Side-chain swaps in a minibinder against the ribonuclease P protein

The binder covers a basic surface of the ribonuclease P protein component from Bacillota. This surface runs from the end of a helix into a β-strand and takes in the starts of neighbouring helices, displaying arginines and lysines among smaller and aromatic side chains. The binder is a helical protein of 94 residues. All structures here are generated by models, and every effect on binding is predicted from them rather than measured.

Target sequence: MKKTYVIKQNHEFRRLYHRGKSVANRYLVLYCLKNRLGHNRLGLTVSAKYGCAVERNRAKRLFREAYRLHEAEFKPGFDFVLVARARMQGASCADVEKALLKAARDLHVVQDVKEGMNG

Starting binder sequence: NSLLDKLLKVVKKVIKLLEKYGASKEDIEKMKFLYEIIEAKKKLLEKGEDPESNEEEVYRQMKNVFLNVAEDIKEELSEEAKNELEEIIKELKF

The two are predicted to dock like this:
């Protein structure tokens, strides 16, 4: 069962762009906004000018995989949108994963690990 | 206030440049949407609806997004348009 739902409607993307916090790095722009849903939502944006359909679909798969691998590390109750930059073409899965995590840390949406919480 | 107003003026100049040189509708709309986003964030700051943000931080975030979007668009422009874009962006040094 997925912990994160998909954002599909344009007005929810626009709301997140207008109200959310953002950071851009080499490969992507990450937007985030706290929600009241008790779970995360994820939206993906890849421009038509990014490349052909195969390249755009690869970009979406790279984003989904990077997010899925680290889903538990994100703070709960956030909407996220990932926007592919042109420079992401040719990036490896590892490159995108690192870029996502860096952006998430910069926005303080990665869960904190506190001292003394070890078993 | 004055930081975000400066950024808005620069973004508007870029929109005019893109229209002048016949950039794709997608690129023009992308920059217009960024303008709208910056305006919305400015209004939120003025209302105090995000106590964890201040104008300097919002400016830095939006400038960062703007510069990265502009760089992606720049690679599709003629050399003449690129030169004008770079001159406009220099206005953000201060």
């Amino acid at each position: 069962m997925k912990k994160t739902y998909v954002i599909k409607q344009n007005h929810e993307f626009r709301r997140l762009y207008h109200r959310g916090k953002s950071v851009a790095n080499r490969y992507l722009v990450l937007y985030c906004l706290k929600n009241r849903l008790g779970h995360n939502r994820l939206g993906l944006t890849v421009s038509a000018k990014y490349g052909c359909a195969v390249e755009r679909n690869r970009a979406k798969r790279l984003f989904r995989e990077a997010y899925r691998l680290h889903e538990a590390e994100f703070k709960p109750g956030f909407d996220f949108v990932l926007v592919a930059r042109a420079r992401m073409q040719g990036a490896s899965c590892a490159d995108v994963e690192k870029a996502l995590l860096k952006a998430a840390r910069d926005l303080h949406v990665v869960q904190d690990v506190k001292e003394g919480m070890n078993g | 206030n004055s930081l975000l107003d400066k950024l808005l003026k620069v973004v508007k100049k870029v929109i005019k440049l893109l229209e002048k040189y016949g950039a794709s509708k997608e690129d023009i709309e992308k920059m217009k949407f960024l303008y709208e986003i910056i305006e919305a964030k400015k209004k939120l700051l003025e209302k105090g609806e995000d106590p964890e943000s201040n104008e300097e931080e919002v400016y830095r975030q939006m400038k960062n997004v703007f510069l990265n979007v502009a760089e992606d668009i720049k690679e599709e422009l003629s050399e003449e348009a690129k030169n004008e874009l770079e001159e406009i962006i220099k206005e953000l040094k201060f």

In the starting model, binder helix 2 lies along target R14, Y17, H18 and R19. Helix 3 crosses the target strand at S22 and A24 and continues to target R85 and R87. Both helices reach target K49. Each variant carries one swap in the binder and is compared with the reference, the best design up to that point. The first reference is the starting design.

Variant 1. K41F is predicted to be deleterious. In the reference, K41 of binder helix 2 hydrogen-bonds to the backbone of target G20. A phenylalanine side chain cannot donate such a bond, which may account for the result. The variant has no reliable modelled pose, so its own contacts are unknown. The starting design remains the reference.

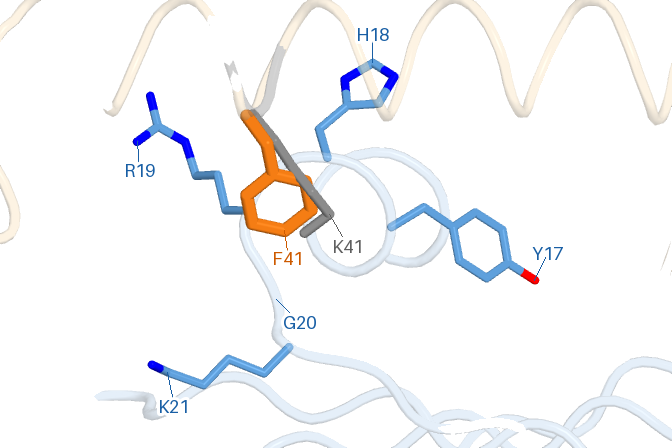
K41F overlaid on the reference pose near target Y17 to K21, with the old side chain gray, the new one orange and target residues blue. Only one of the repeated predictions is pictured each time, with dashes for its possible hydrogen bonds; the text follows the consensus of the predictions, so the two can differ.

Variant 2. With D72Y, predicted affinity falls. Binder D72, on helix 3, forms a salt bridge with target R85, and tyrosine replaces its short carboxylate with a large neutral ring. Loss of the charge pair is a plausible cause, although the variant cannot be placed on the target with confidence. The swap is dropped.

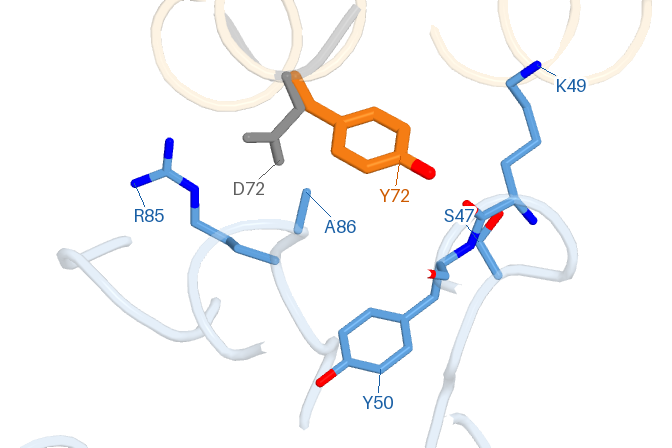
D72Y overlaid on the reference pose, with target S47, K49, Y50, R85 and A86.

Variant 3. K41Y ranks lower than the reference and is set aside. Tyrosine has a hydroxyl that could in principle replace the lysine's bond to the target G20 backbone, but no dependable pose emerges. Taken with K41F, this suggests that a flexible amine-tipped chain reaches the backbone more easily than a rigid ring does.

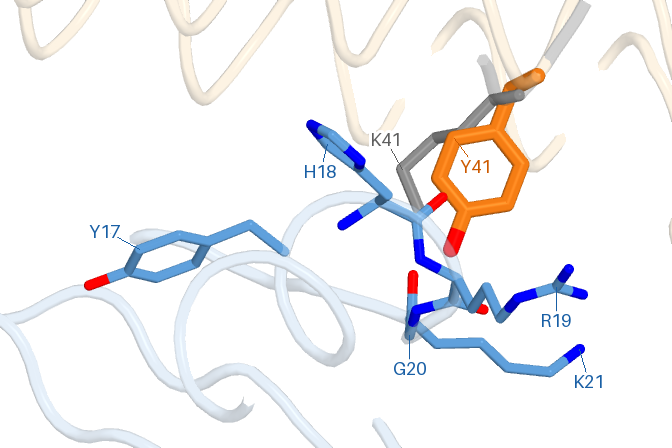
K41Y overlaid on the reference pose, beside target Y17 to K21.

Variant 4. E76R is predicted to be harmful. Binder E76, on helix 3, pairs with target K49 in a salt bridge, and arginine reverses its charge. Repulsion from the lysine is the natural inference, though the modelled pose is too uncertain to show it. E76 stays.

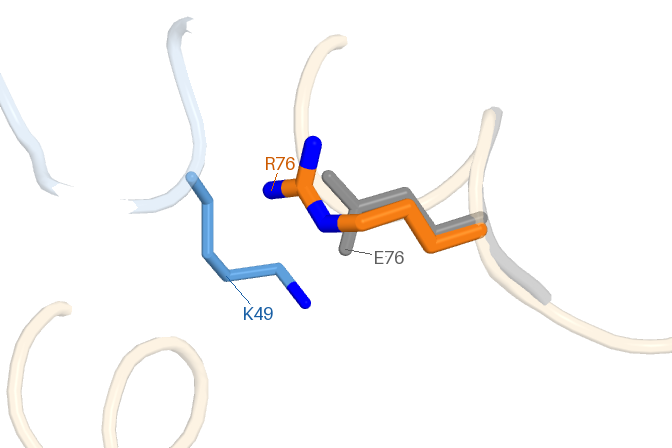
E76R overlaid on the reference pose, next to target K49.

Variant 5. The modelled interface deteriorates with D72N. Asparagine is close to aspartate in size and shape, but cannot keep the salt bridge to target R85, and the binder's placement becomes uncertain. Since both a small and a large neutral replacement rank lower, the negative charge is probably what matters here. D72 is retained.

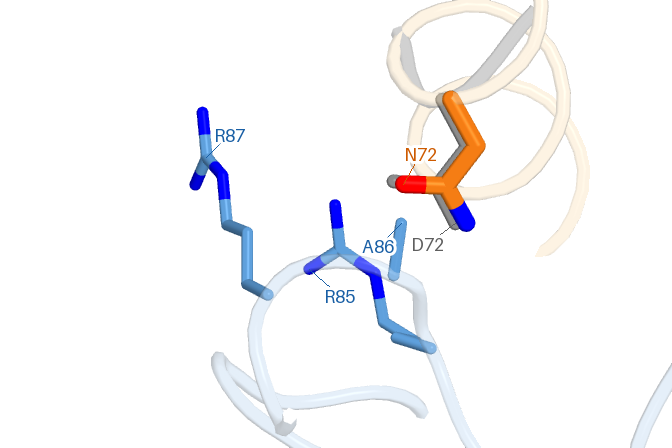
D72N overlaid on the reference pose, with target R85, A86 and R87.

Variant 6. Predicted affinity drops with E26Q. Binder E26, on helix 2, rests against target K49 without a salt bridge, and glutamine should be able to do the same. The variant has no trustworthy pose, and the reference contact does not explain why. A general attraction between the acid and this basic surface may be involved. The reference is unchanged.

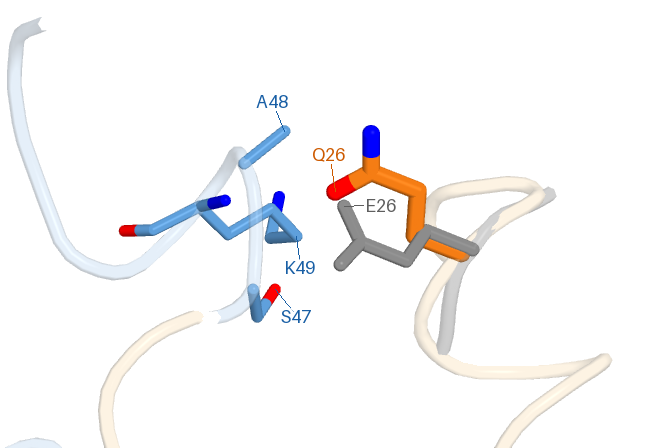
E26Q overlaid on the reference pose, near target S47, A48 and K49.

Variant 7. N68Y is predicted to be strongly beneficial. Binder N68, on helix 3, lies against target A24 and R85 and hydrogen-bonds to R85 through both its side chain and its backbone. Y68 gives up those bonds, keeps the packing and extends it to target N25. A flat ring suits a small alanine and the long stem of an arginine, and the broader contact apparently outweighs the lost bonds. This variant becomes the reference.

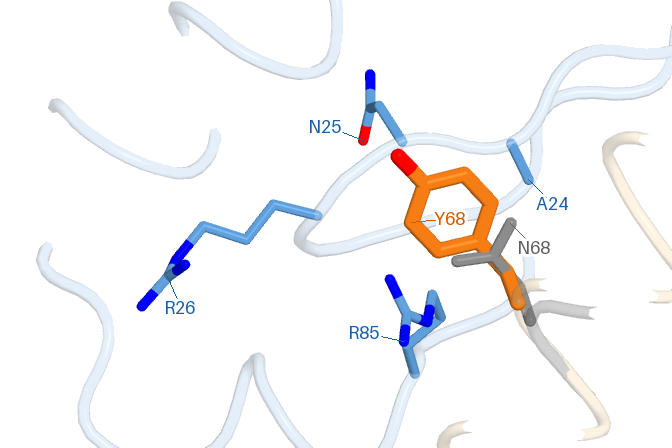
N68Y among target A24, N25, R26 and R85.

Variant 8. V65E ranks lower. Binder V65, on helix 3, only grazes target S22, A24, V29 and Y31, whereas E65 hydrogen-bonds to S22 and Y31. Elsewhere, binder E49 gains a salt bridge to target R19 and binder Y68 a backbone bond to target R85. However, binder I37 and K41 lose contacts with target H18, and binder Q61 leaves target K21. The new bonds may not repay the cost of partly burying a charge. V65 is kept.

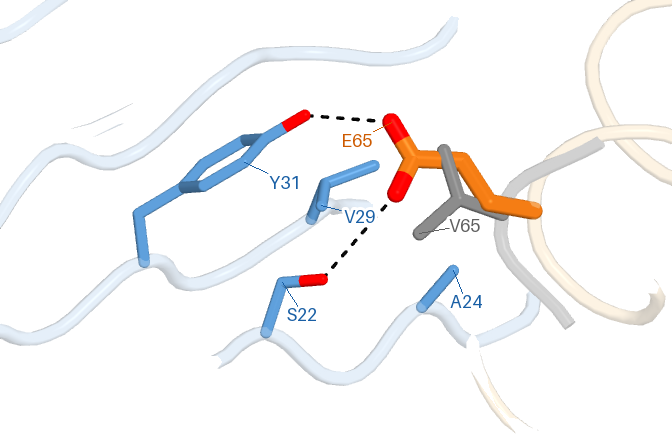
V65E facing target S22, A24, V29 and Y31.

Variant 9. M62E is predicted to be neutral. Binder M62, on helix 3, makes only marginal contact with target S22, and the glutamate forms a hydrogen bond to it. Meanwhile binder Q61 loses its bond to the S22 backbone, and binder K41 trades its bond to the target H18 backbone for packing on that residue. Gains and losses seem to cancel, and the swap is not carried forward.

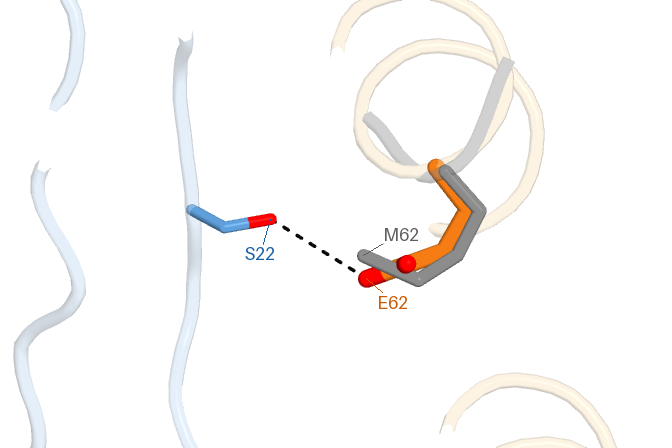
M62E beside target S22.

Variant 10. With Y68W, predicted affinity falls sharply. Tryptophan keeps the tyrosine's packing on target A24, N25 and R85, reaches target R26 as well, and restores the backbone hydrogen bond to R85. These contacts do not explain the loss. One possibility is that the site accommodates a single ring, which covers more than asparagine, but fits the larger indole poorly. Y68 stays in the reference.

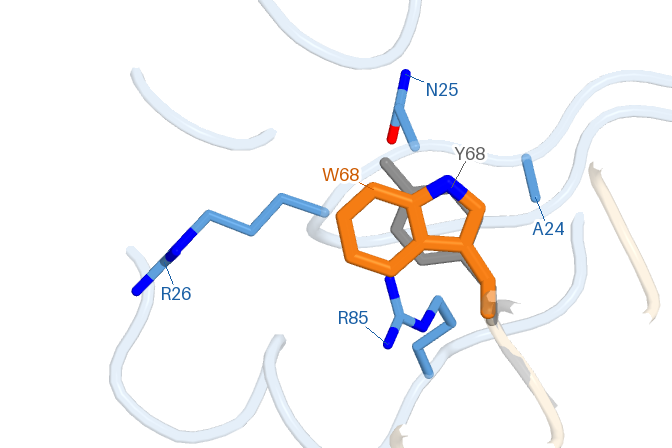
Y68W against target A24, N25, R26 and R85.

Variant 11. E36K is predicted to be very harmful. From helix 2, binder E36 forms a salt bridge with target R14 and both hydrogen-bonds to and leans on target H18. K36 holds no lasting contact with the target, probably because R14 repels it. Binder D27, K41 and Q61 also lose contacts with target K49, H18 and K21 respectively, so the disturbance spreads well beyond the swap. It is discarded.

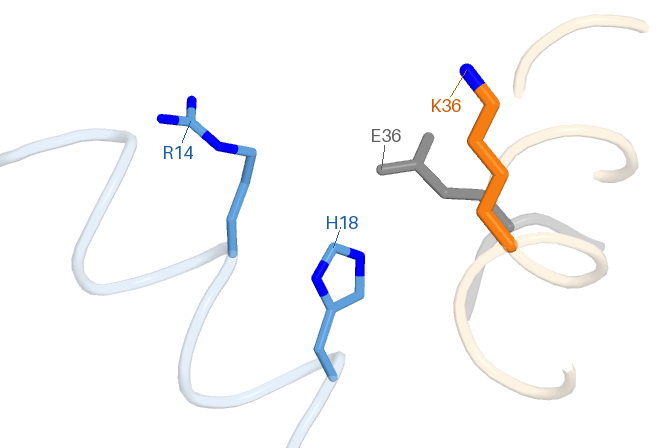
E36K opposite target R14 and H18.

Variant 12. The modelled interface deteriorates markedly with N64D. Binder N64, on helix 3, sits against target A24 and hydrogen-bonds to its backbone, while D64 makes no stable contact. Binder K41 loses its bond to the target H18 backbone, and binder Q61 its packing on target K21. An amide can donate a hydrogen bond and a carboxylate cannot, so the strand edge probably needs a donor or tolerates charge poorly. N64 is retained.

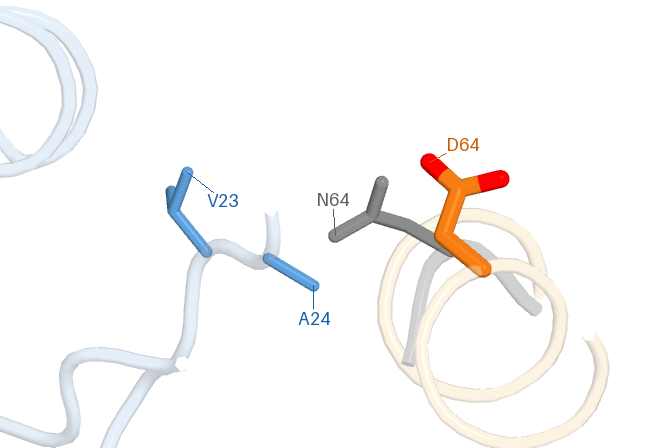
N64D next to target V23 and A24.

Variant 13. With D50L, predicted affinity rises substantially. Binder D50, in the loop between helices 2 and 3, has no persistent target contact, whereas L50 packs against target R19. Binder E49 gains a backbone bond to R19, and binder K41 bonds to the target Y17 backbone and packs on target H18, although binder I37 leaves H18. Leucine probably covers the nonpolar stem of the arginine and helps the loop settle. The design with N68Y and D50L becomes the reference.

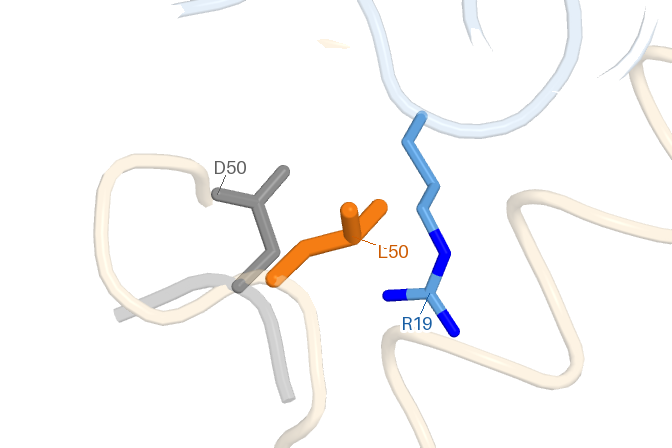
D50L beside target R19.

Variant 14. L44Y is predicted to be deleterious. Binder L44, on helix 2, also lies against target R19, and tyrosine makes the same contact without adding another. The contacts leave the decline unexplained, though a ring may fit less well than leucine in a space shared with the binder loop. L44 stays.

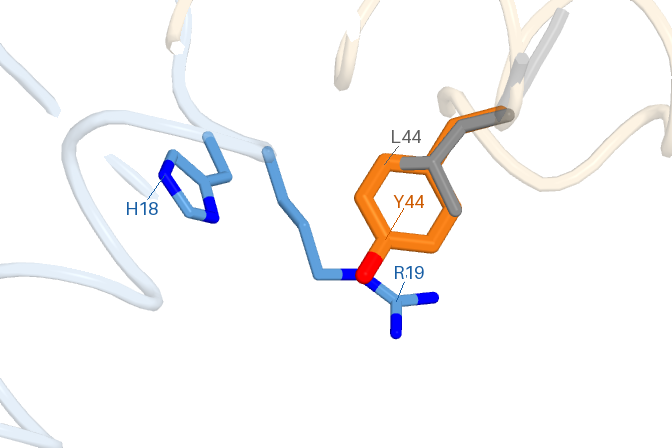
L44Y near target H18 and R19.

Variant 15. E57N ranks lower than the reference. Binder E57, on helix 3, forms a salt bridge with target K21, and the shorter, neutral asparagine no longer holds on to the target. The backbone hydrogen bond between binder E52 and K21 also disappears, suggesting that the charge pair helps keep the neighbouring loop in place. The swap is not adopted.

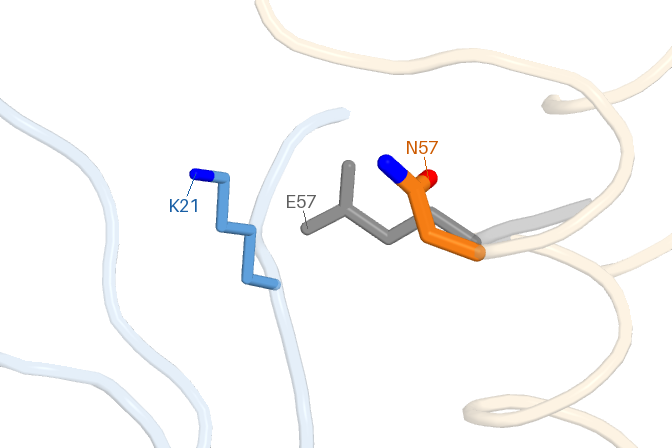
E57N opposite target K21.

Variant 16. F33L is predicted to be harmless, with no clear gain. Binder F33, on helix 2, packs against target Y17, while leucine loses that contact and only brushes target R14. The aromatic pairing therefore seems to contribute little, perhaps because binder I37 also covers Y17. The reference keeps F33.

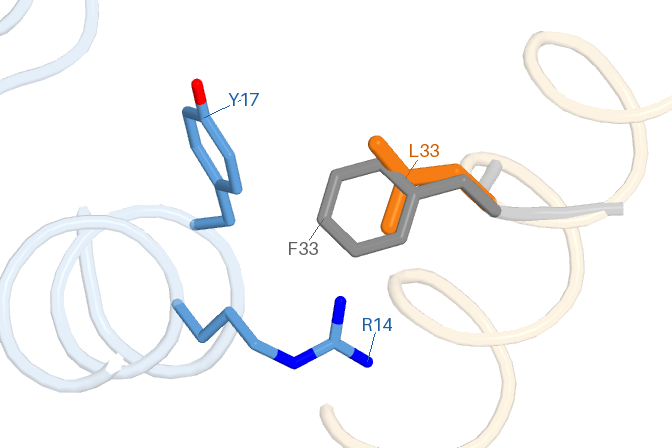
F33L with target R14 and Y17.

Variant 17. Predicted affinity is about level with D27W. Binder D27, on helix 2, both touches target K49 and forms a salt bridge with it, and tryptophan keeps only the packing. Binder S24 loses its hydrogen bond to K49 and binder E36 its bond to target H18, while binder L44 gains contact with H18. A ring along the lysine stem may make up for the lost polar contacts. The reference is unchanged.

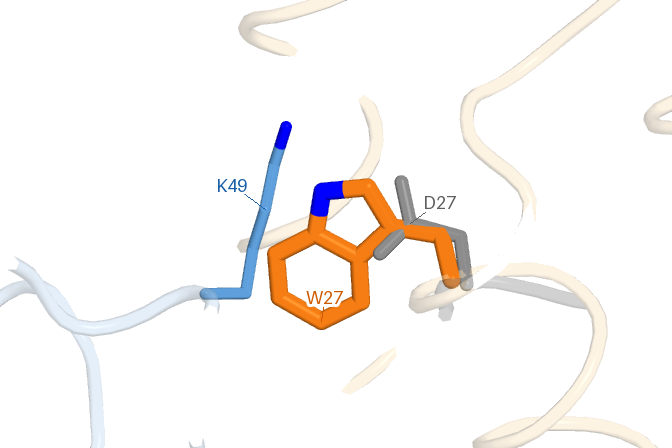
D27W against target K49.

Variant 18. Q61H ranks far lower. Binder Q61, on helix 3, lies against target K21 and hydrogen-bonds to the backbone of target S22. Histidine merely packs on S22, and a backbone bond gained between binder Y68 and target R85 does not compensate. The stiffer ring probably cannot reproduce the reach and bonding geometry of glutamine. The swap is dropped.

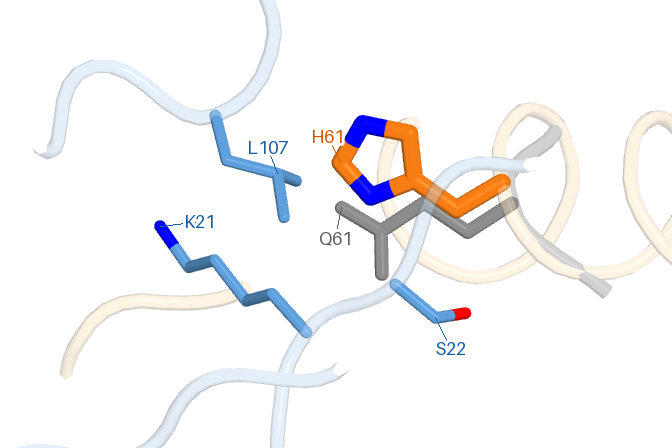
Q61H near target K21, S22 and L107.

The best design overall is variant 13, which carries N68Y and D50L. It ranks far above the start, and its interface is predicted with confidence.

Final binder sequence: NSLLDKLLKVVKKVIKLLEKYGASKEDIEKMKFLYEIIEAKKKLLEKGELPESNEEEVYRQMKNVFLYVAEDIKEELSEEAKNELEEIIKELKF

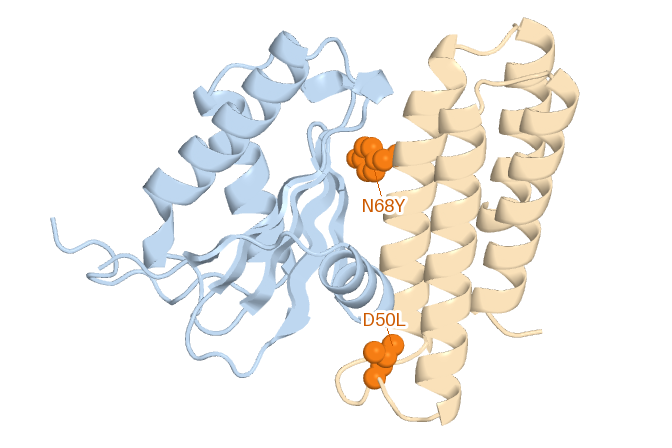
The final complex, with the target pale blue, the binder pale orange and the side chains changed by N68Y and D50L as orange spheres.

The predictions favor a binder that packs against the stems of this target's arginines. Tyrosine at binder position 68 covers target A24, N25 and R85, and leucine at 50 joins L44 on target R19. Each swap gives a large predicted gain. Extra bulk is not favored, since tryptophan at 68 and tyrosine at 44 both rank lower.

They also favor acids facing the target's positive charges: binder E36 at target R14, E57 at K21, D72 at R85 and E76 at K49. Neutralizing or reversing these is predicted to be harmful, and binder E26 is likewise best left acidic. The evidence for 26, 72 and 76 is less direct, because those variants lack reliable poses and were tested only in the starting design.

Along the exposed target backbone from Y17 to A24, the models prefer lysine at binder position 41, glutamine at 61 and asparagine at 64, all able to donate hydrogen bonds. Binder positions 27, 33 and 62 tolerate the swaps tried without benefit. The changes to avoid are rings at 41 or 61 and acids at 64 or 65, where the binder meets uncharged groups despite the basic surroundings. Additional contacts alone do not ensure a higher predicted affinity, as V65E and Y68W show.